Biochemist: The target is a bacterial DUF4253 domain-containing protein: MINLEVIKHYQTNGINCDVTTKDVINKLQDWDRRFGVTISDVEHDQVTVYFQTLPDNLQELAIEIYDFCPDVIDQGYGCMDDMLSMMSESSQEINEEIRALLEGVDMDNPDFGLQILANVLKIEQKVSLWWD

The starting nanobody, numbered sequentially along its chain, is: QVQLVESGGGLVQAGGSLRLSCAASGSNSSYSLMGWYRQAPGKQRELVAAIFRGGFIIYADSVKGRFTLSRDNAKNTVYLQMNSLKPEDTAVYYCNVIKEEQYWGQGTQVTVSS

Here is the predicted structure of the unmutated complex.
């Protein structure tokens, strides 16, 4: 069973997104049962979650993460198009790390951020959550 | 209005190290992407390194293994530790941050002598 005393200590929450500390605890307990999780980088409004296993359908997990913590996309991976645009303006080639993030991603799809998050989960087996 | 304060540039011998920093200020302290670009004379500006708020870091192939990007979210500051510097790293280095819009610093000169 995961030890969440650090979440209780910091009262980690996303109250501006209607996510209470209890909601954070319940979500982490649920993910621990399903995937096996550990946590780090806990603050009042952030936590990093490491997954021991991942589901076969990473897109569904990405959607679940987005529903729980919209900023992962809205203030995170949804900004990939801006970075790619700047690199294209400089005629800079995409490197191996960017190619890995974009594997199977349709940048013209408005949900490209979710597709990128699914790839981040595959590559790193973790997600950093924050609520602003 | 966002202001970017860059520091840490200068002249260094090949093989040396420099640490650049860029502090971002404004009414909103959360930036989705922070990083560094550089432009050498007669060349196009290129991405050096960028870090997403979530911690995923991208490096240009030419600097990977030598440069380390880090971010202090509480201070809205990004740092670029540049080790094993080469003359080809000579450029003006520009801080860049993105939230709804993108913002650029004035640039700081890095000169690596052989």
């Amino acid at each position: 069973m995961i030890n969440l005393e650090v979440i209780k200590h910091y009262q980690t929450n996303g109250i501006n997104c209607d996510v209470t500390t209890k909601d954070v605890i319940n979500k982490l307990q649920d993910w621990d049962r399903r995937f096996g999780v550990t946590i780090s980088d806990v603050e009042h409004d952030q936590v990093t979650v490491y997954f021991q296993t991942l589901p076969d359908n990473l897109q569904e997990l990405a959607i679940e993460i987005y529903d729980f913590c919209p900023d992962v996309i809205d203030q995170g991976y949804g900004c990939m198009d801006d970075m790619l645009s700047m690199m294209s303006e400089s005629s800079q080639e995409i490197n191996e790390e960017i190619r890995a993030l974009l594997e199977g991603v349709d940048m013209d799809n408005p949900d490209f951020g979710l597709q990128i998050l699914a790839n981040v989960l595959k590559i790193e087996q973790k997600v950093s959550l924050w609520w602003d | 209005q966002v202001q970017l304060v860059e520091s840490g540039g200068g002249l260094v011998q090949a093989g040396g190290s420099l640490r650049l920093s860029c502090a971002a200020s404004g009414s909103n302290s959360s930036y989705s992407l922070m990083g560094w670009y550089r432009q050498a004379p007669g060349k196009q500006r290129e991405l050096v390194a960028a870090i997403f708020r979530g911690g995923f870091i991208i490096y240009a192939d030419s600097v990977k293994g030598r440069f380390t990007l880090s971010r202090d979210n509480a201070k809205n500051t990004v740092y670029l530790q540049m080790n094993s510097l080469k003359p080809e790293d000579t450029a003006v280095y520009y801080c860049n941050v993105i939230k709804e819009e993108q913002y650029w610093g004035q640039g700081t000169q890095v000169t690596v002598s052989s």

Structural biologist: Every structure and change in binding here is predicted, not measured.

Biochemist: Give me a call on S32N: keep, cut, or indifferent?

Structural biologist: Cut; predicted binding worsens. In CDR1, Ser32 hydrogen-bonds to the backbone of target Gln75 and rests against Gln75 and Cys79. Asparagine still bonds to Gln75 but leaves Cys79, and binder Tyr59 loses its backbone bond to target Glu97. The smaller serine may simply fit better.

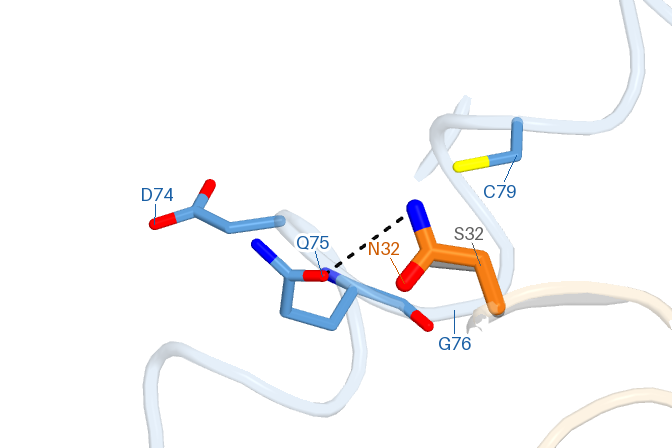
S32N beside target Gln75 and Cys79, with the old side chain gray, the new one orange and target residues blue. The close-ups each come from a single predicted structure, whose polar contacts are dashed; the discussion ignores those that don't recur across predictions.

Biochemist: Suppose I introduce L33T/I58V. What happens to binding?

Structural biologist: It is predicted to decrease. CDR1's Leu33 lies against target Met83, whereas threonine makes no lasting contact. CDR2's Ile58 reaches target Met83, Ile98 and Leu101; valine reaches only Ile98. Both mutations withdraw hydrocarbon from a hydrophobic helical surface, and either could be responsible.

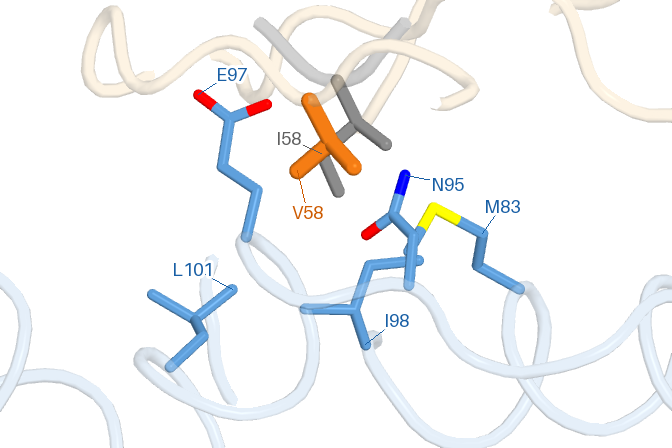
I58V with target Met83, Ile98 and Leu101.

Biochemist: Does G54R/Y59E make this a weaker binder?

Structural biologist: Yes, far weaker in the prediction. Both original CDR2 residues hydrogen-bond through their backbones, Gly54 to target Ser128 and Tyr59 to target Asn95 and Glu97. The variant cannot be placed reliably on the target, so crowding by arginine or repulsion between the new glutamate and Glu97 are only guesses.

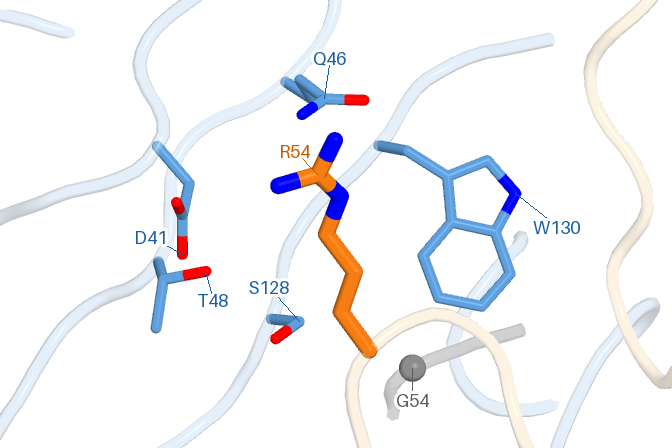
G54R with target Gln46, Ser128 and Trp130.

Biochemist: What's the binding outcome of N96R?

Structural biologist: A predicted reduction. Asn96 in CDR3 only grazes target Met86. A long, charged arginine may be hard to accommodate there, but the modelled complex is too uncertain to show why it fares worse.

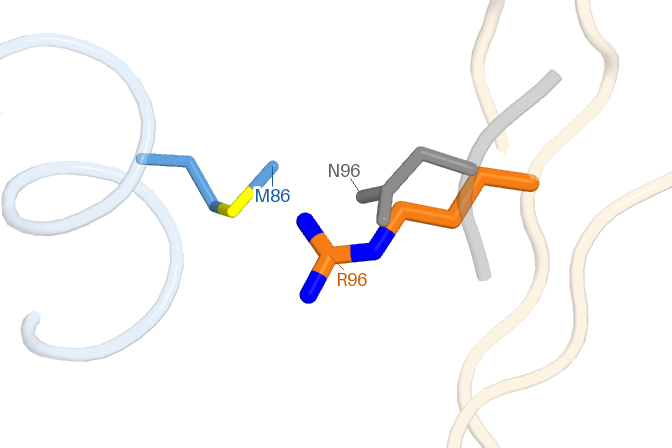
N96R with target Met86.

Biochemist: If the running best acquires R53Y/I98S, which way does binding move?

Structural biologist: Downward, the prediction says, so the starting design remains the running best. Tyrosine preserves the contact that CDR2's Arg53 makes with target Trp130, but removes a positive charge. In CDR3, the binder's Ile98 brushes target Asp82 and Met86, while serine has no stable partner. The two effects cannot be separated here.

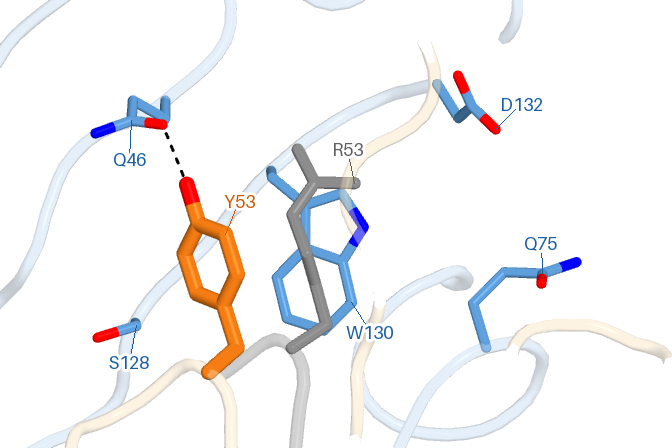
R53Y with target Trp130 and Asp132.

Biochemist: Would the Y59T variant lose its grip on the target?

Structural biologist: No, its modelled grip tightens, and it becomes the running best. Threonine makes the same backbone hydrogen bonds to target Asn95 and Glu97 as tyrosine. The aromatic ring appears dispensable, but the contacts don't explain the gain.

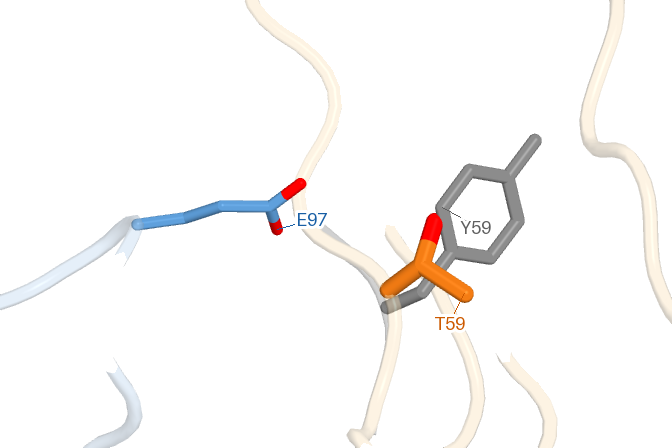
Y59T with target Glu97.

Biochemist: What's your call on F56L/Q102V: keep, cut, or indifferent?

Structural biologist: Keep; predicted binding improves, and both join Y59T. CDR2's Phe56 touches target Tyr77, Leu101, Val120, Ile123 and Glu124, while leucine retains just Tyr77 and Leu101. In CDR3, Val102 keeps glutamine's contact with target Met86 and adds Asp82. Binder Asp61 also gains a hydrogen bond to target Asn95. Neither mutation earns the credit alone, but a narrower footprint at one position can evidently belong to a better design.

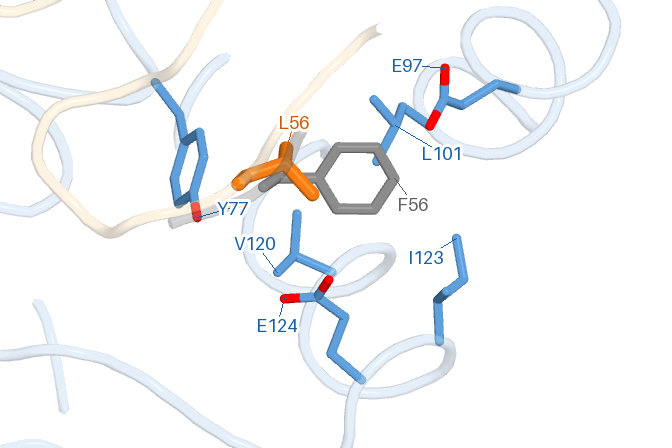
F56L with target Tyr77, Leu101, Val120, Ile123 and Glu124.

Biochemist: What happens to binding if I introduce R53P/L56V?

Structural biologist: Computed binding decreases, so neither stays. Proline keeps the contact with target Trp130 and adds Gly76, but valine loses target Leu101 and hardly reaches Tyr77. Binder Ser32 and Phe52 also come away from target Cys79. Valine may be too short, proline may constrain the loop awkwardly, or both.

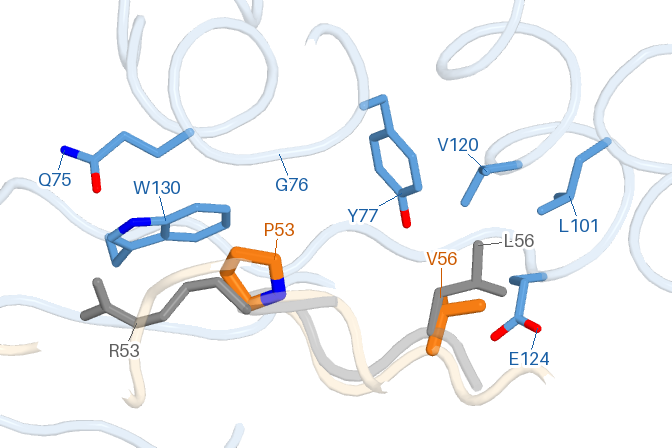
R53P/L56V with target Gly76, Tyr77, Leu101 and Trp130.

Biochemist: Does S30I make it a weaker binder?

Structural biologist: No, a stronger one by prediction, and the mutation is carried forward. CDR1's Ser30 hydrogen-bonds to target Asp132 in the starting design, but in the running best it only skims Asp132 and Gln75. Isoleucine makes no persistent target contact, so direct contacts leave this improvement unexplained.

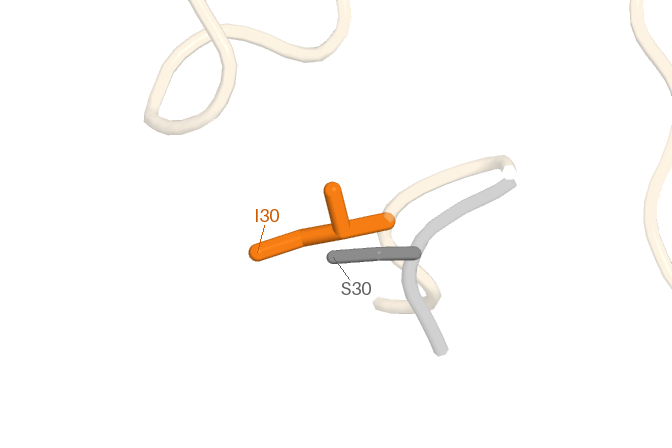
S30I, with no target residue close enough to be drawn.

Biochemist: What's the outcome of E100A?

Structural biologist: A large reduction in predicted binding. Neither glutamate nor alanine at this CDR3 position engages the target steadily. Contacts shift elsewhere, though: binder Ser32 and Phe52 lose target Cys79, while binder Arg53 gains a hydrogen bond to target Gln46. Glu100 may help indirectly, perhaps by supporting the arrangement of the loops.

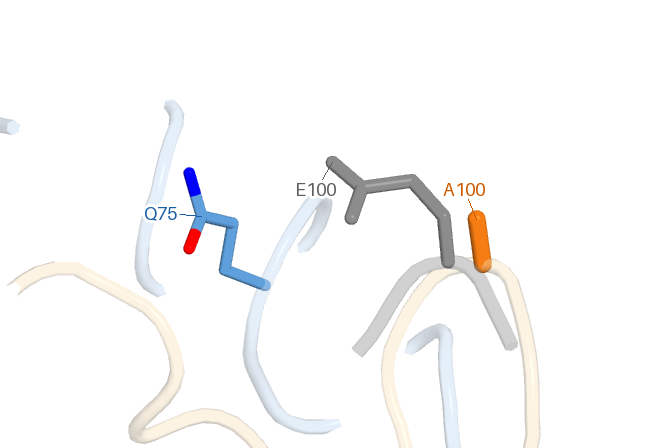
E100A with target Gln75.

Biochemist: Imagine the running best acquires R53N/I57V. Which direction does binding move?

Structural biologist: Downward, according to the model. In the running best, Arg53 lies against target Trp130 and now also forms a salt bridge with Asp132. Neutral asparagine keeps only the tryptophan contact. Binder position 57 sits at the fringe of target Glu97 with either side chain, so I suspect the lost bridge, although this pair doesn't isolate it.

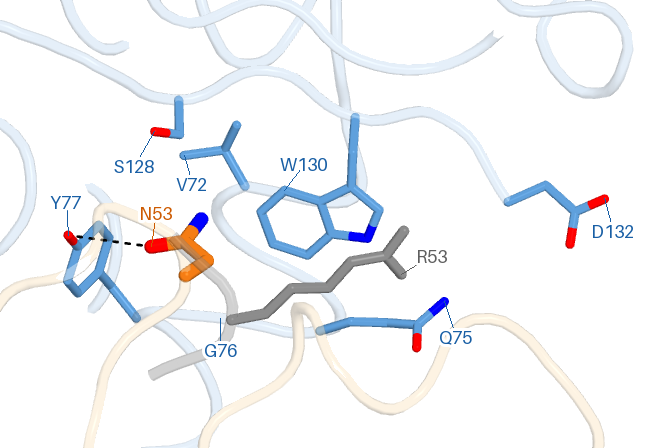
R53N with target Gln75, Trp130 and Asp132.

Biochemist: Would an S32N/T59N variant lose grip?

Structural biologist: Yes, its grip is expected to loosen. Asn59 preserves the backbone bonds to target Asn95 and Glu97, though binder Asp61 loses its bond to Asn95. Asn32 touches target Gln75 and Cys79 but lacks serine's hydrogen bond to the Gln75 backbone. That agrees with the setback from S32N alone, without clearing T59N.

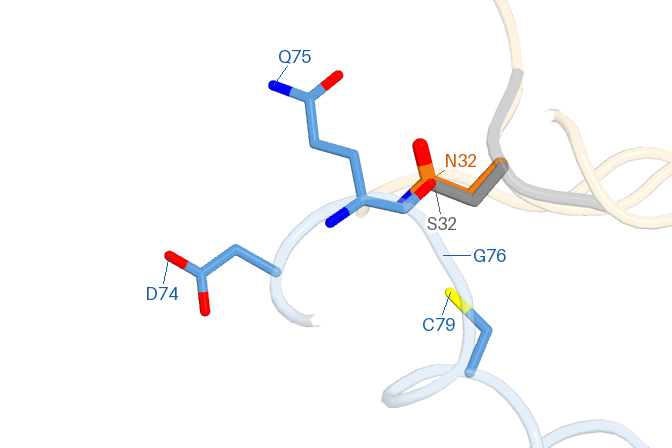
S32N with target Asp74, Gln75, Gly76 and Cys79.

Biochemist: Keep, cut, or indifferent on R53H?

Structural biologist: Cut; predicted binding worsens sharply. Histidine contacts target Trp130 and Ser128, but it is shorter than arginine and mostly uncharged, and the salt bridge to Asp132 disappears. Binder Ser32 also lets go of target Gln75 and Cys79. New contacts, including binder Tyr31 against Trp130, apparently cannot compensate.

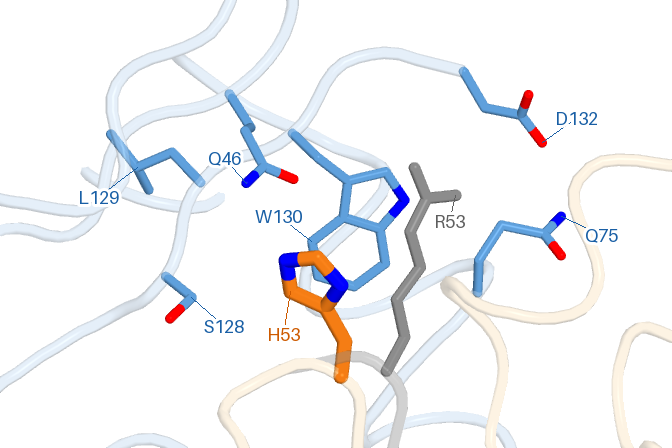
R53H with target Ser128, Trp130 and Asp132.

Biochemist: Say I introduce L33T by itself. What happens to binding?

Structural biologist: It falls steeply in the prediction. Leu33 now covers target Cys79 and Met83, and threonine holds neither. Binder Phe52 picks up Met83 but loses Gly76 and Cys79, while binder Leu47 loses Met83. Leucine probably anchors a hydrophobic cluster that a short, polar side chain cannot fill, which also fits the L33T/I58V result.

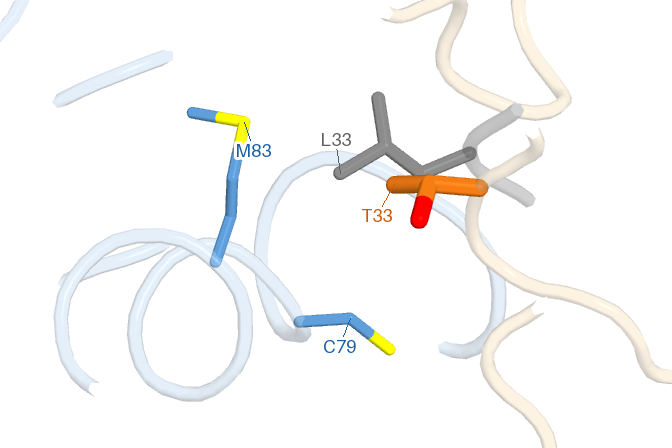
L33T with target Cys79 and Met83.

Biochemist: Does R53I weaken the binder?

Structural biologist: Yes, its computed binding is much weaker. Isoleucine still meets target Trp130 but cannot pair with Asp132, and binder Ser32 and Leu33 lose target Cys79. Every replacement for Arg53 keeps Trp130, so touching that ring is not enough. The R53Y and R53P pairs fare worse even without a bridge to lose, so arginine's reach and charge may matter more broadly, though their partner mutations cloud the comparison.

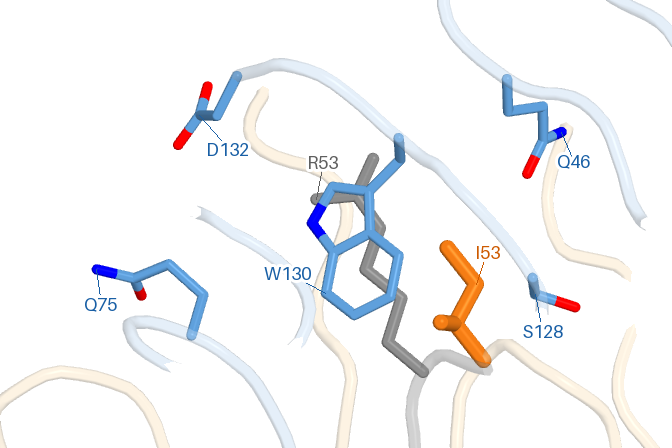
R53I with target Gln75, Trp130 and Asp132.

Biochemist: Which design is best overall?

Structural biologist: The one carrying S30I/F56L/Y59T/Q102V. It is predicted to bind far better than the start, with a confidently modelled interface: QVQLVESGGGLVQAGGSLRLSCAASGSNSIYSLMGWYRQAPGKQRELVAAIFRGGLIITADSVKGRFTLSRDNAKNTVYLQMNSLKPEDTAVYYCNVIKEEVYWGQGTQVTVSS

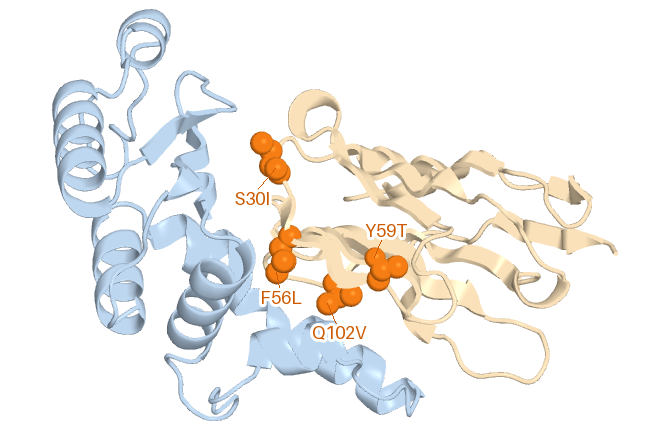
The whole final complex, with the target pale blue, the binder pale orange and side chains that differ from the start as orange spheres.

Biochemist: So what does this target want from a binder?

Structural biologist: The predictions favor hydrophobic cover for its methionine-rich helical surface. Binder Leu33, Leu47, Phe52 and Ile58 together cover target Cys79, Met80, Met83 and Met87, while framework Tyr37 and Trp104 meet target Met86. Binder Leu56 reaches target Tyr77 and Leu101, and is favored together with binder Val102.

Around that core, they favor a small serine at 32 bonding to the backbone of target Gln75, and arginine at 53 spanning target Trp130 and Asp132. Binder Gly54 and Thr59 supply backbone hydrogen bonds. Binder Ile30 and Glu100 are preferred too, despite having no steady target partner.

They disfavor replacing the binder's Arg53, or introducing threonine at 33, asparagine at 32, arginine at 96 or alanine at 100. Valine at 56 or 58 and G54R/Y59E also look unpromising, though only on the evidence of paired mutations. Many of the poorer variants loosen their hold on target Cys79, so the packing there seems worth protecting.